# Mutating a minibinder against sulfopyruvate decarboxylase

The target was sulfopyruvate decarboxylase.

Target sequence: MIRKEAVKIVAKSAGKNPIVSANGFMSRDLFEMNDKKSNFYMIGSMGLASSIGLGIALKNPKKQIFVFDGDGNILMNLGSLVTIGSLMPKNLVHVVFDNNSHESTGGQPTNSSKISLEKIANSVNYKIFVIKSKTRLISVLDQIKKQDGPIFLLIKISTSKERSKRVLWKPKTIRDRVVNSL

Starting binder sequence: GSKAKEAFDKLFALVLNGEASEEQKQAFQALKGAIISDKAFKYWAKDFREFFKNASPEQKKQLRQQIENYRKNKKYFSKEQFKIIEELEKEFNQ

All structures and binding effects described here were predicted by computation, and none was measured in an experiment.

## Mutant 1: Phe28Ile

Phe28, in the binder's second helix, rested against target Leu48, Ser51 and Ile52. The Phe28Ile mutant was predicted to bind far more loosely than the starting design and was dropped. It could not be placed reliably on the target, so its contacts were unknown. The shorter, branched isoleucine probably fitted this patch less well than the flat ring.

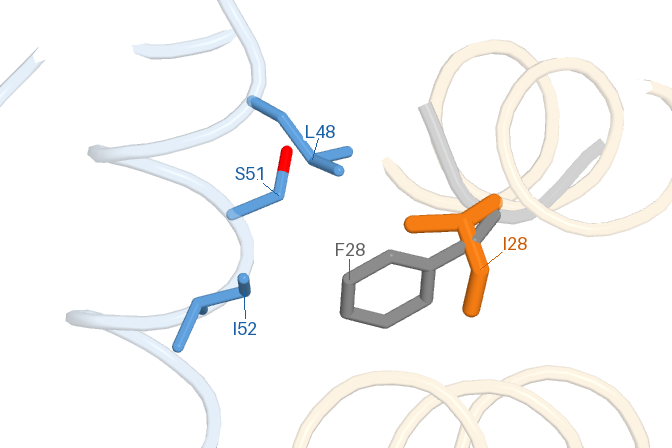
Phe28Ile overlaid on the earlier pose, with the old side chain in gray, the new one in orange, and target Leu48, Ser51 and Ile52 in blue. These views use one predicted model apiece and draw its polar contacts as dashes; the text counts only contacts that most of the models share.

## Mutant 2: Gly18Tyr and Gln66Phe

Gly18, in a binder loop, grazed target Arg175, while Gln66 in helix 4 lightly touched target Met76, Asn77 and Gly79. With Gly18Tyr and Gln66Phe, the binder was expected to grip much worse, and both were discarded. No dependable binding mode emerged. Either ring may have been too bulky for its site, or the loop may have needed glycine's flexibility.

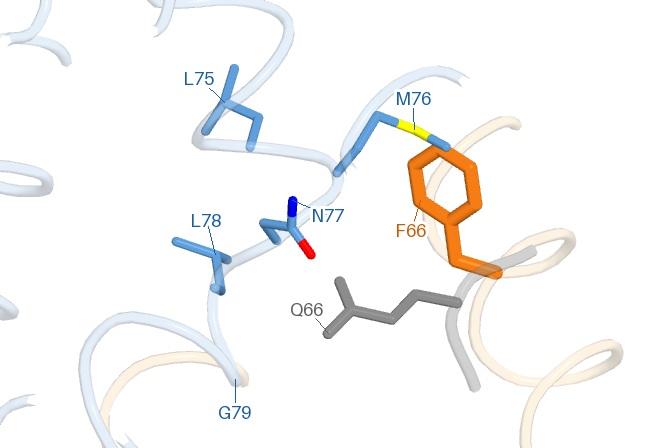
Gln66Phe overlaid on the earlier pose, beside target Met76, Asn77 and Gly79.

## Mutant 3: Gln62His

Gln62, in binder helix 4, lay against target Met76. In the model, the Gln62His form performed on a par with the best design so far, and glutamine stayed. Histidine met the same methionine, suggesting that either medium-sized polar side chain could supply this contact.

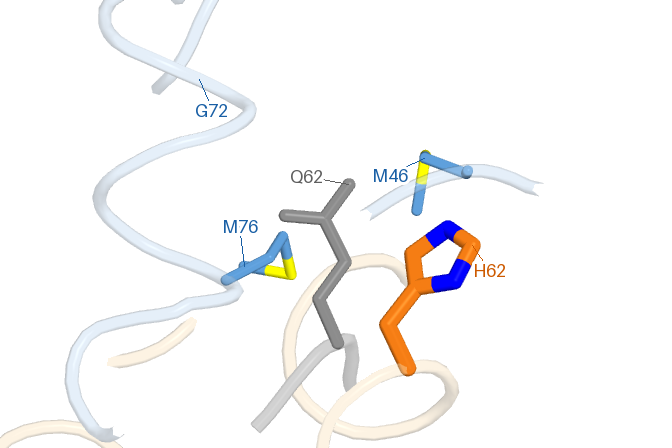
Gln62His with target Met46, Gly72 and Met76.

## Mutant 4: Phe28Thr and Trp44Glu

Binder Phe28 covered target Leu48, Ser51 and Ile52, and Trp44 in helix 3 covered target Gly79 and Val82. For Phe28Thr with Trp44Glu, the computed result was a large loss of binding, so the pair was rejected. The structure of the complex was uncertain. Trading two aromatics for smaller polar residues likely removed hydrophobic packing, though the cost of each could not be separated.

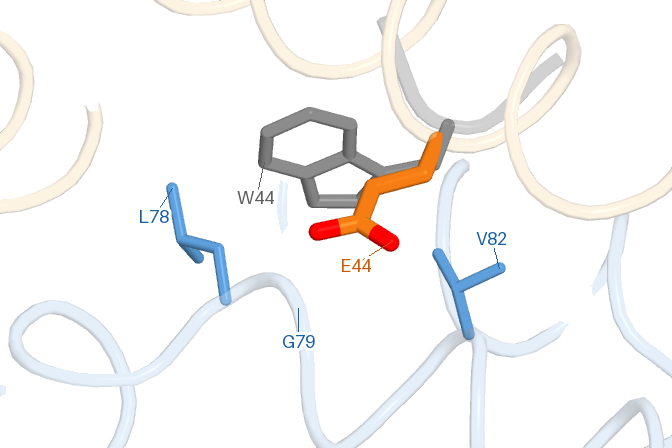
Trp44Glu with target Leu78, Gly79 and Val82.

## Mutant 5: Phe28Tyr and Ile35Tyr

Along binder helix 2, Phe28 met target Leu48, Ser51 and Ile52, and Ile35 met target Thr83 and Leu87. Once Phe28Tyr and Ile35Tyr were made, the modelled interaction was severely undermined, and neither was kept. The mutant had no convincing placement. Tyrosine preserved the ring at position 28 but added a hydroxyl, which is costly to bury without a partner. Crowding at position 35 was an equally possible cause.

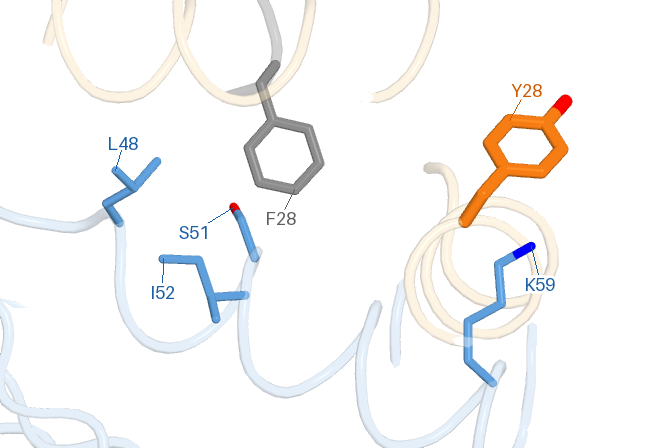
Phe28Tyr overlaid on the earlier pose, beside target Leu48, Ser51, Ile52 and Lys59.

## Mutant 6: Phe28Ser and Asp47Ser

Binder Phe28 sat on the target patch around Leu48, while Asp47 in helix 3 hydrogen-bonded to target Ser123. The predicted affinity conferred by Phe28Ser and Asp47Ser trailed that of the starting design, which remained the best so far. The new contacts could not be assigned. Every mutant lacking Phe28 had lost ground, hinting at a need for its shape, although only Phe28Ile tested that position alone.

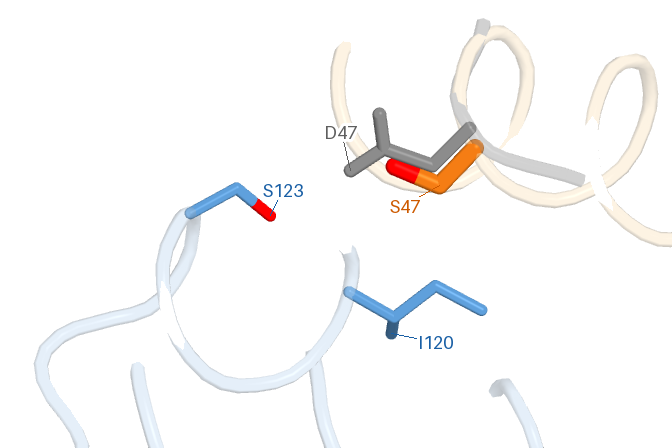
Asp47Ser overlaid on the earlier pose, beside target Ile120 and Ser123.

## Mutant 7: Gln59Met

Gln59, in binder helix 4, only brushed target Leu75. The Gln59Met mutant was predicted to bind much like the best design so far and was not adopted. Methionine settled against target Leu75 and Met76, but binder Phe51 lost its contact with target Ile120. The gain and the loss may have offset each other.

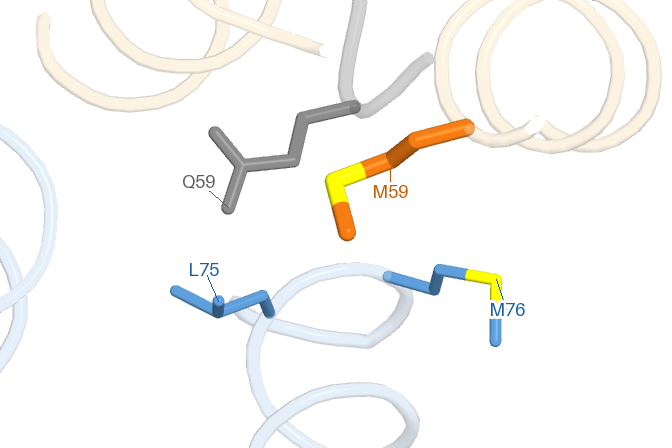
Gln59Met with target Leu75 and Met76.

## Mutant 8: Phe12Thr

Phe12, in binder helix 1, spanned Ile52, Gly55, Ile56 and Lys59 on a target helix. With Phe12Thr, the binder's computed grip was worse, so phenylalanine stayed. The model offered no trustworthy arrangement of the complex. A helical glycine such as target Gly55 leaves a hollow that a ring can fill, and threonine was probably too short to do so.

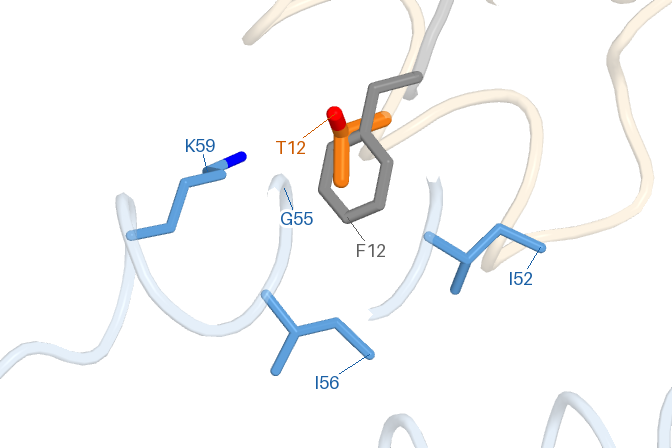
Phe12Thr with target Ile52, Gly55, Ile56 and Lys59.

## Mutant 9: Phe8Thr and Val15Met

Also in binder helix 1, Phe8 touched target Gly55 and Val15 touched target Ile52. The form carrying Phe8Thr and Val15Met was predicted to perform far worse than the best design so far and was set aside. Its position on the target was unresolved. Removing the ring may have left a gap, or the longer methionine may not have fitted where valine had.

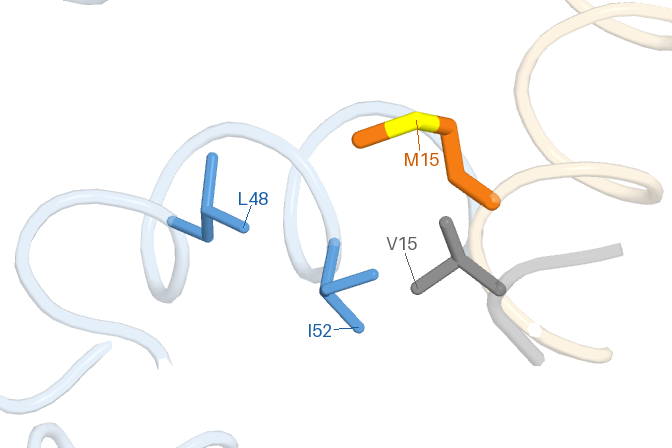
Val15Met with target Leu48 and Ile52.

## Mutant 10: Gln29Thr and Leu63Ala

Gln29, in binder helix 2, leaned on target Leu48 and hydrogen-bonded to the target's Ser51, Asn77 and Gly47 backbone. Binder Leu63, in helix 4, grazed target Leu75 and Leu78. For Gln29Thr with Leu63Ala, the result was a loss in predicted binding, and neither went forward. No reliable pose was found. Threonine plausibly lacked the reach for glutamine's hydrogen bonds, while alanine may have loosened the packing of helix 4.

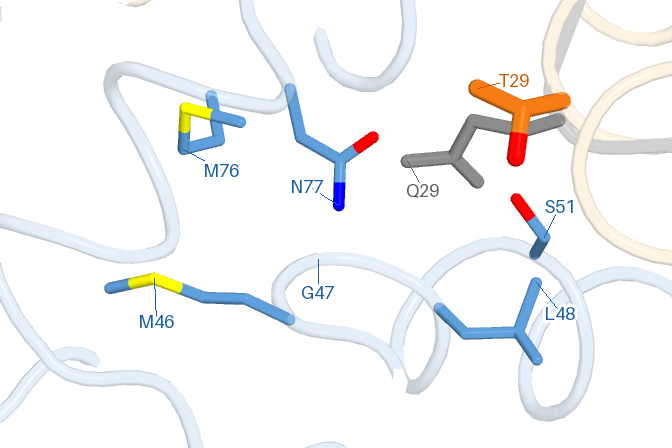
Gln29Thr overlaid on the earlier pose, beside target Gly47, Leu48, Ser51 and Asn77.

## Mutant 11: Gly33Leu

Gly33, in binder helix 2, made only faint contact with target Thr83. Once Gly33Leu was made, the predicted interaction was greatly strengthened, and this became the best design so far.

Leucine itself just skimmed target Gly79 and Thr83. Elsewhere, binder Phe51, Gln59 and Leu63 all gained packing against target Met76, while binder Phe28, Trp44 and Phe51 lost their respective contacts with target Ile52, Gly79 and Ser116. Leucine favors a helix much more than glycine does, so it may have steadied helix 2 and subtly reseated the binder.

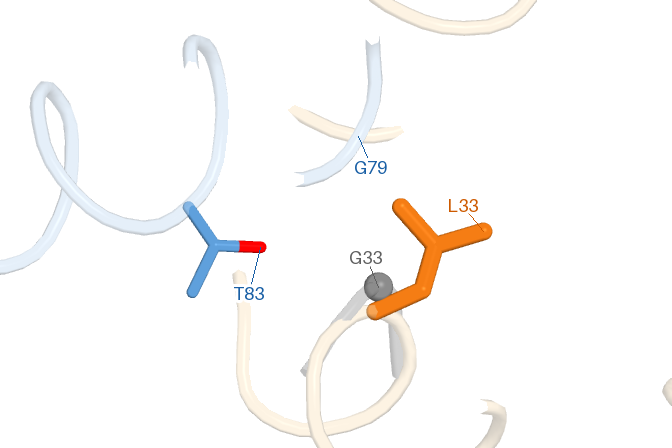
Gly33Leu with target Gly79 and Thr83.

## Mutant 12: Asn17Ala and Tyr43Ile

Asn17, in binder helix 1, brushed target Arg175 and Val179. Binder Tyr43, in helix 3, lay against target Ser123 and Val124, hydrogen-bonding to the serine. The computed affinity conferred by Asn17Ala and Tyr43Ile exceeded that of the best design so far, and both were carried forward with Gly33Leu.

Ala17 lightly touched target Arg175, Ile43 grazed target Val82 and Ser123, and binder Trp44 regained target Gly79. Alanine may have stabilized its helix, or isoleucine may have given the neighboring tryptophan room. Neither mutation was tested alone.

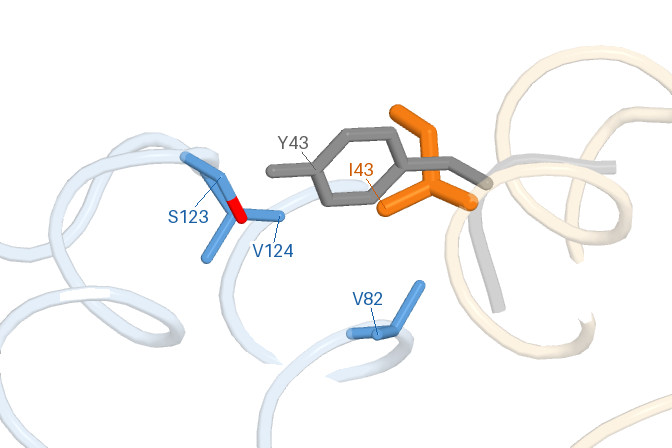
Tyr43Ile with target Val82, Ser123 and Val124.

## Mutant 13: Leu16Ile

Leu16, in binder helix 1, nestled against target Phe40 and Val179. The Leu16Ile mutant was expected to bind about as tightly as the best design so far, and leucine was retained. Isoleucine kept those partners and added target Ile56, while binder Phe8 gained contact with target Gly55. The site seemed to accept either hydrophobic isomer.

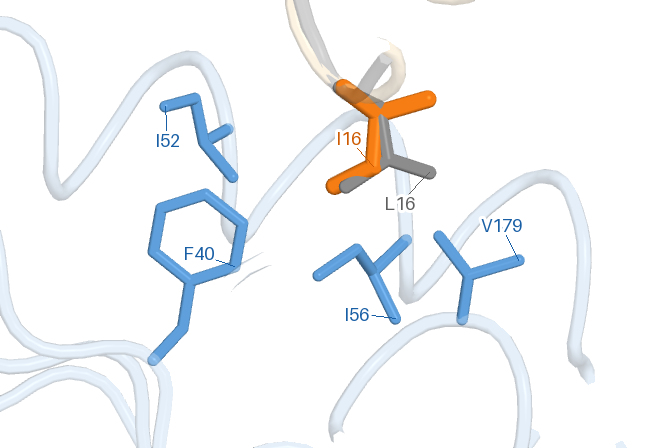
Leu16Ile with target Phe40, Ile52, Ile56 and Val179.

## Mutant 14: Asp47Ala and Phe48Glu

In binder helix 3, Asp47 by now rested on target Ile120, and Phe48 scarcely reached target Leu78. With Asp47Ala and Phe48Glu, the binder was predicted to grip better, and both mutations joined the best design so far.

Ala47 still met target Ile120 and Glu48 still only grazed target Leu78, so the contacts did not explain the gain. Alanine may have suited a nonpolar neighbor better than a carboxylate did, but the glutamate could also have contributed.

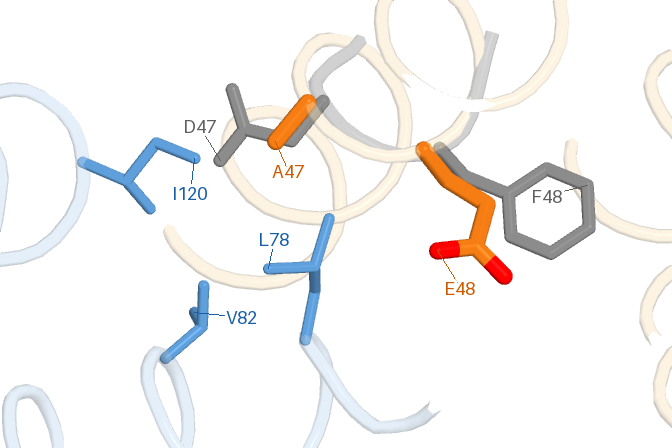
Asp47Ala and Phe48Glu with target Leu78, Val82 and Ile120.

## Mutant 15: Ala17Gly and Leu33Glu

In the updated binder, the backbone of Ala17 hydrogen-bonded to target Arg175, and Leu33 pressed on target Gly79. The form with Ala17Gly and Leu33Glu performed far worse in the prediction and was discarded. Its bound geometry was unclear. Glycine may have frayed helix 1, and glutamate may have put a charge where water could not easily reach it.

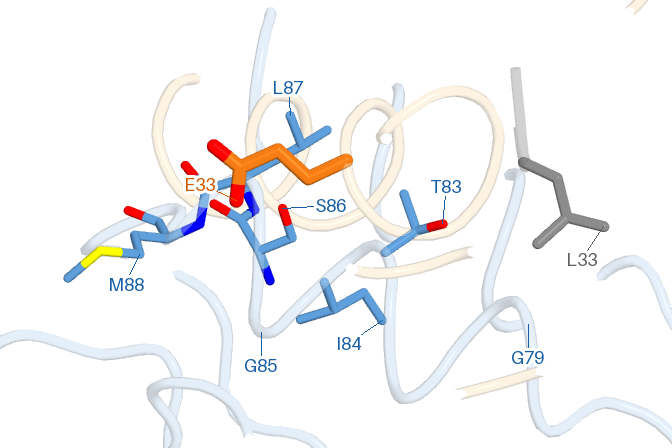
Leu33Glu overlaid on the earlier pose, beside target Gly79 and the stretch from Thr83 to Met88.

## Mutant 16: Phe12Leu and Lys25Thr

Binder Phe12 covered target Ile52, Gly55, Ile56 and Lys59, while Lys25 in helix 2 skimmed target Leu48. For Phe12Leu with Lys25Thr, the modelled binding result was parity with the best design so far, which stayed unchanged.

Leu12 retained only target Gly55, and Thr25 still skimmed target Leu48. Binder Leu16 gained target Ile52 and Gly55 but left Val179, and binder Val15 and Gln29 lost their packing on target Ile52 and Leu48, respectively. Leucine, larger and more hydrophobic than the threonine tried earlier at position 12, may have sufficed with help from Leu16.

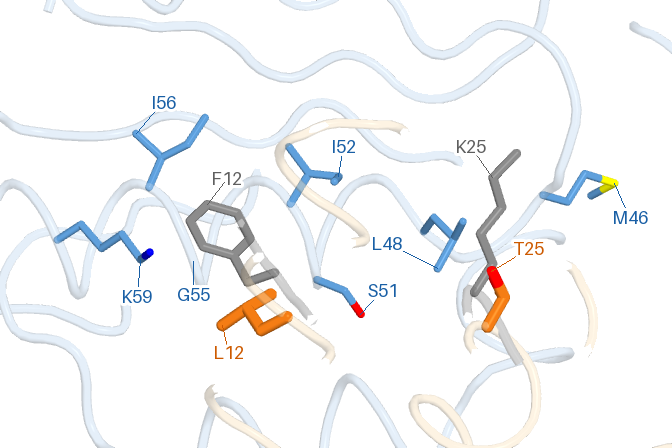
Phe12Leu and Lys25Thr with target Leu48, Ile52, Gly55, Ile56 and Lys59.

## Mutant 17: Asn54Leu

Asn54, in binder helix 3, touched target Asn111. Once Asn54Leu was made, the predicted interaction was preserved at about the same strength, and the mutation was not kept. Leucine contacted target Asn111, Lys114 and Ile115, and its backbone hydrogen-bonded to Asn111. Binder Phe51 gained target Ile115 but gave up Leu78, so packing may simply have been redistributed.

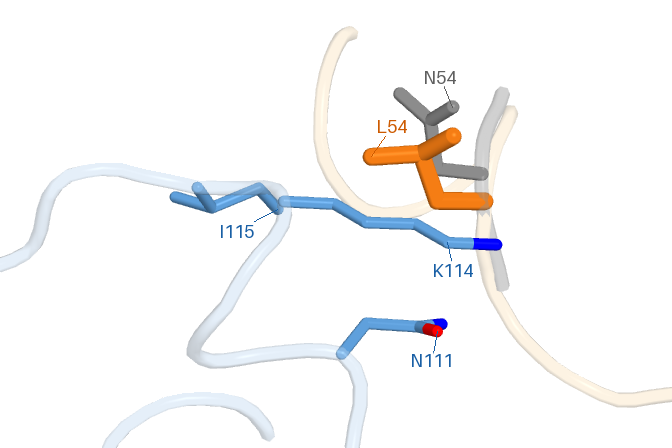
Asn54Leu with target Asn111, Lys114 and Ile115.

## The best design and what the target wants

Mutant 14 was the best overall, carrying Asn17Ala, Gly33Leu, Tyr43Ile, Asp47Ala and Phe48Glu. It was predicted to bind far better than the starting design, with a confidently modelled interface.

Final binder sequence: GSKAKEAFDKLFALVLAGEASEEQKQAFQALKLAIISDKAFKIWAKAEREFFKNASPEQKKQLRQQIENYRKNKKYFSKEQFKIIEELEKEFNQ

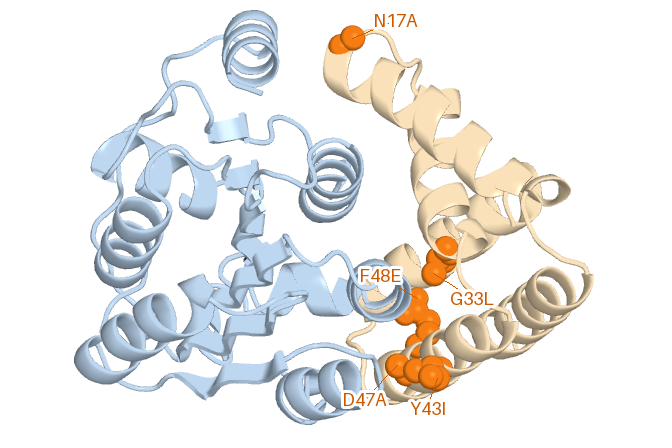
The final complex, with the target in pale blue, the binder in pale orange and the side chains changed from the start as orange spheres.

The predictions favored a largely hydrophobic binder face laid across the target's helices. Binder Phe12, Val15 and Phe28 covered the target stretch from Leu48 to Lys59, and Leu16 reached target Phe40 and Val179. Phenylalanine was preferred at position 28, whereas position 16 accepted isoleucine and position 12 accepted leucine, at least alongside Lys25Thr. Binder Ile35, Trp44 and Phe51 covered the target region from Leu75 to Leu87, and helix 4 gathered around target Met76. Binder Lys32, which was never mutated, supplied hydrogen bonds to target Ser51, Ser80 and Thr83.

The clearest predicted gain came from leucine in place of glycine at binder position 33. Ala17 with Ile43, and Ala47 with Glu48, helped as pairs, while extra hydrophobic contacts at positions 54 and 59 brought no clear benefit. The predictions argued against replacing Phe28 or putting threonine at position 12. Less certainly, because the mutations came in pairs, they also disfavored negative charge at 33 or 44, shorter side chains at 8, 29 or 63, glycine at 17, and added bulk at 15, 18, 35 or 66.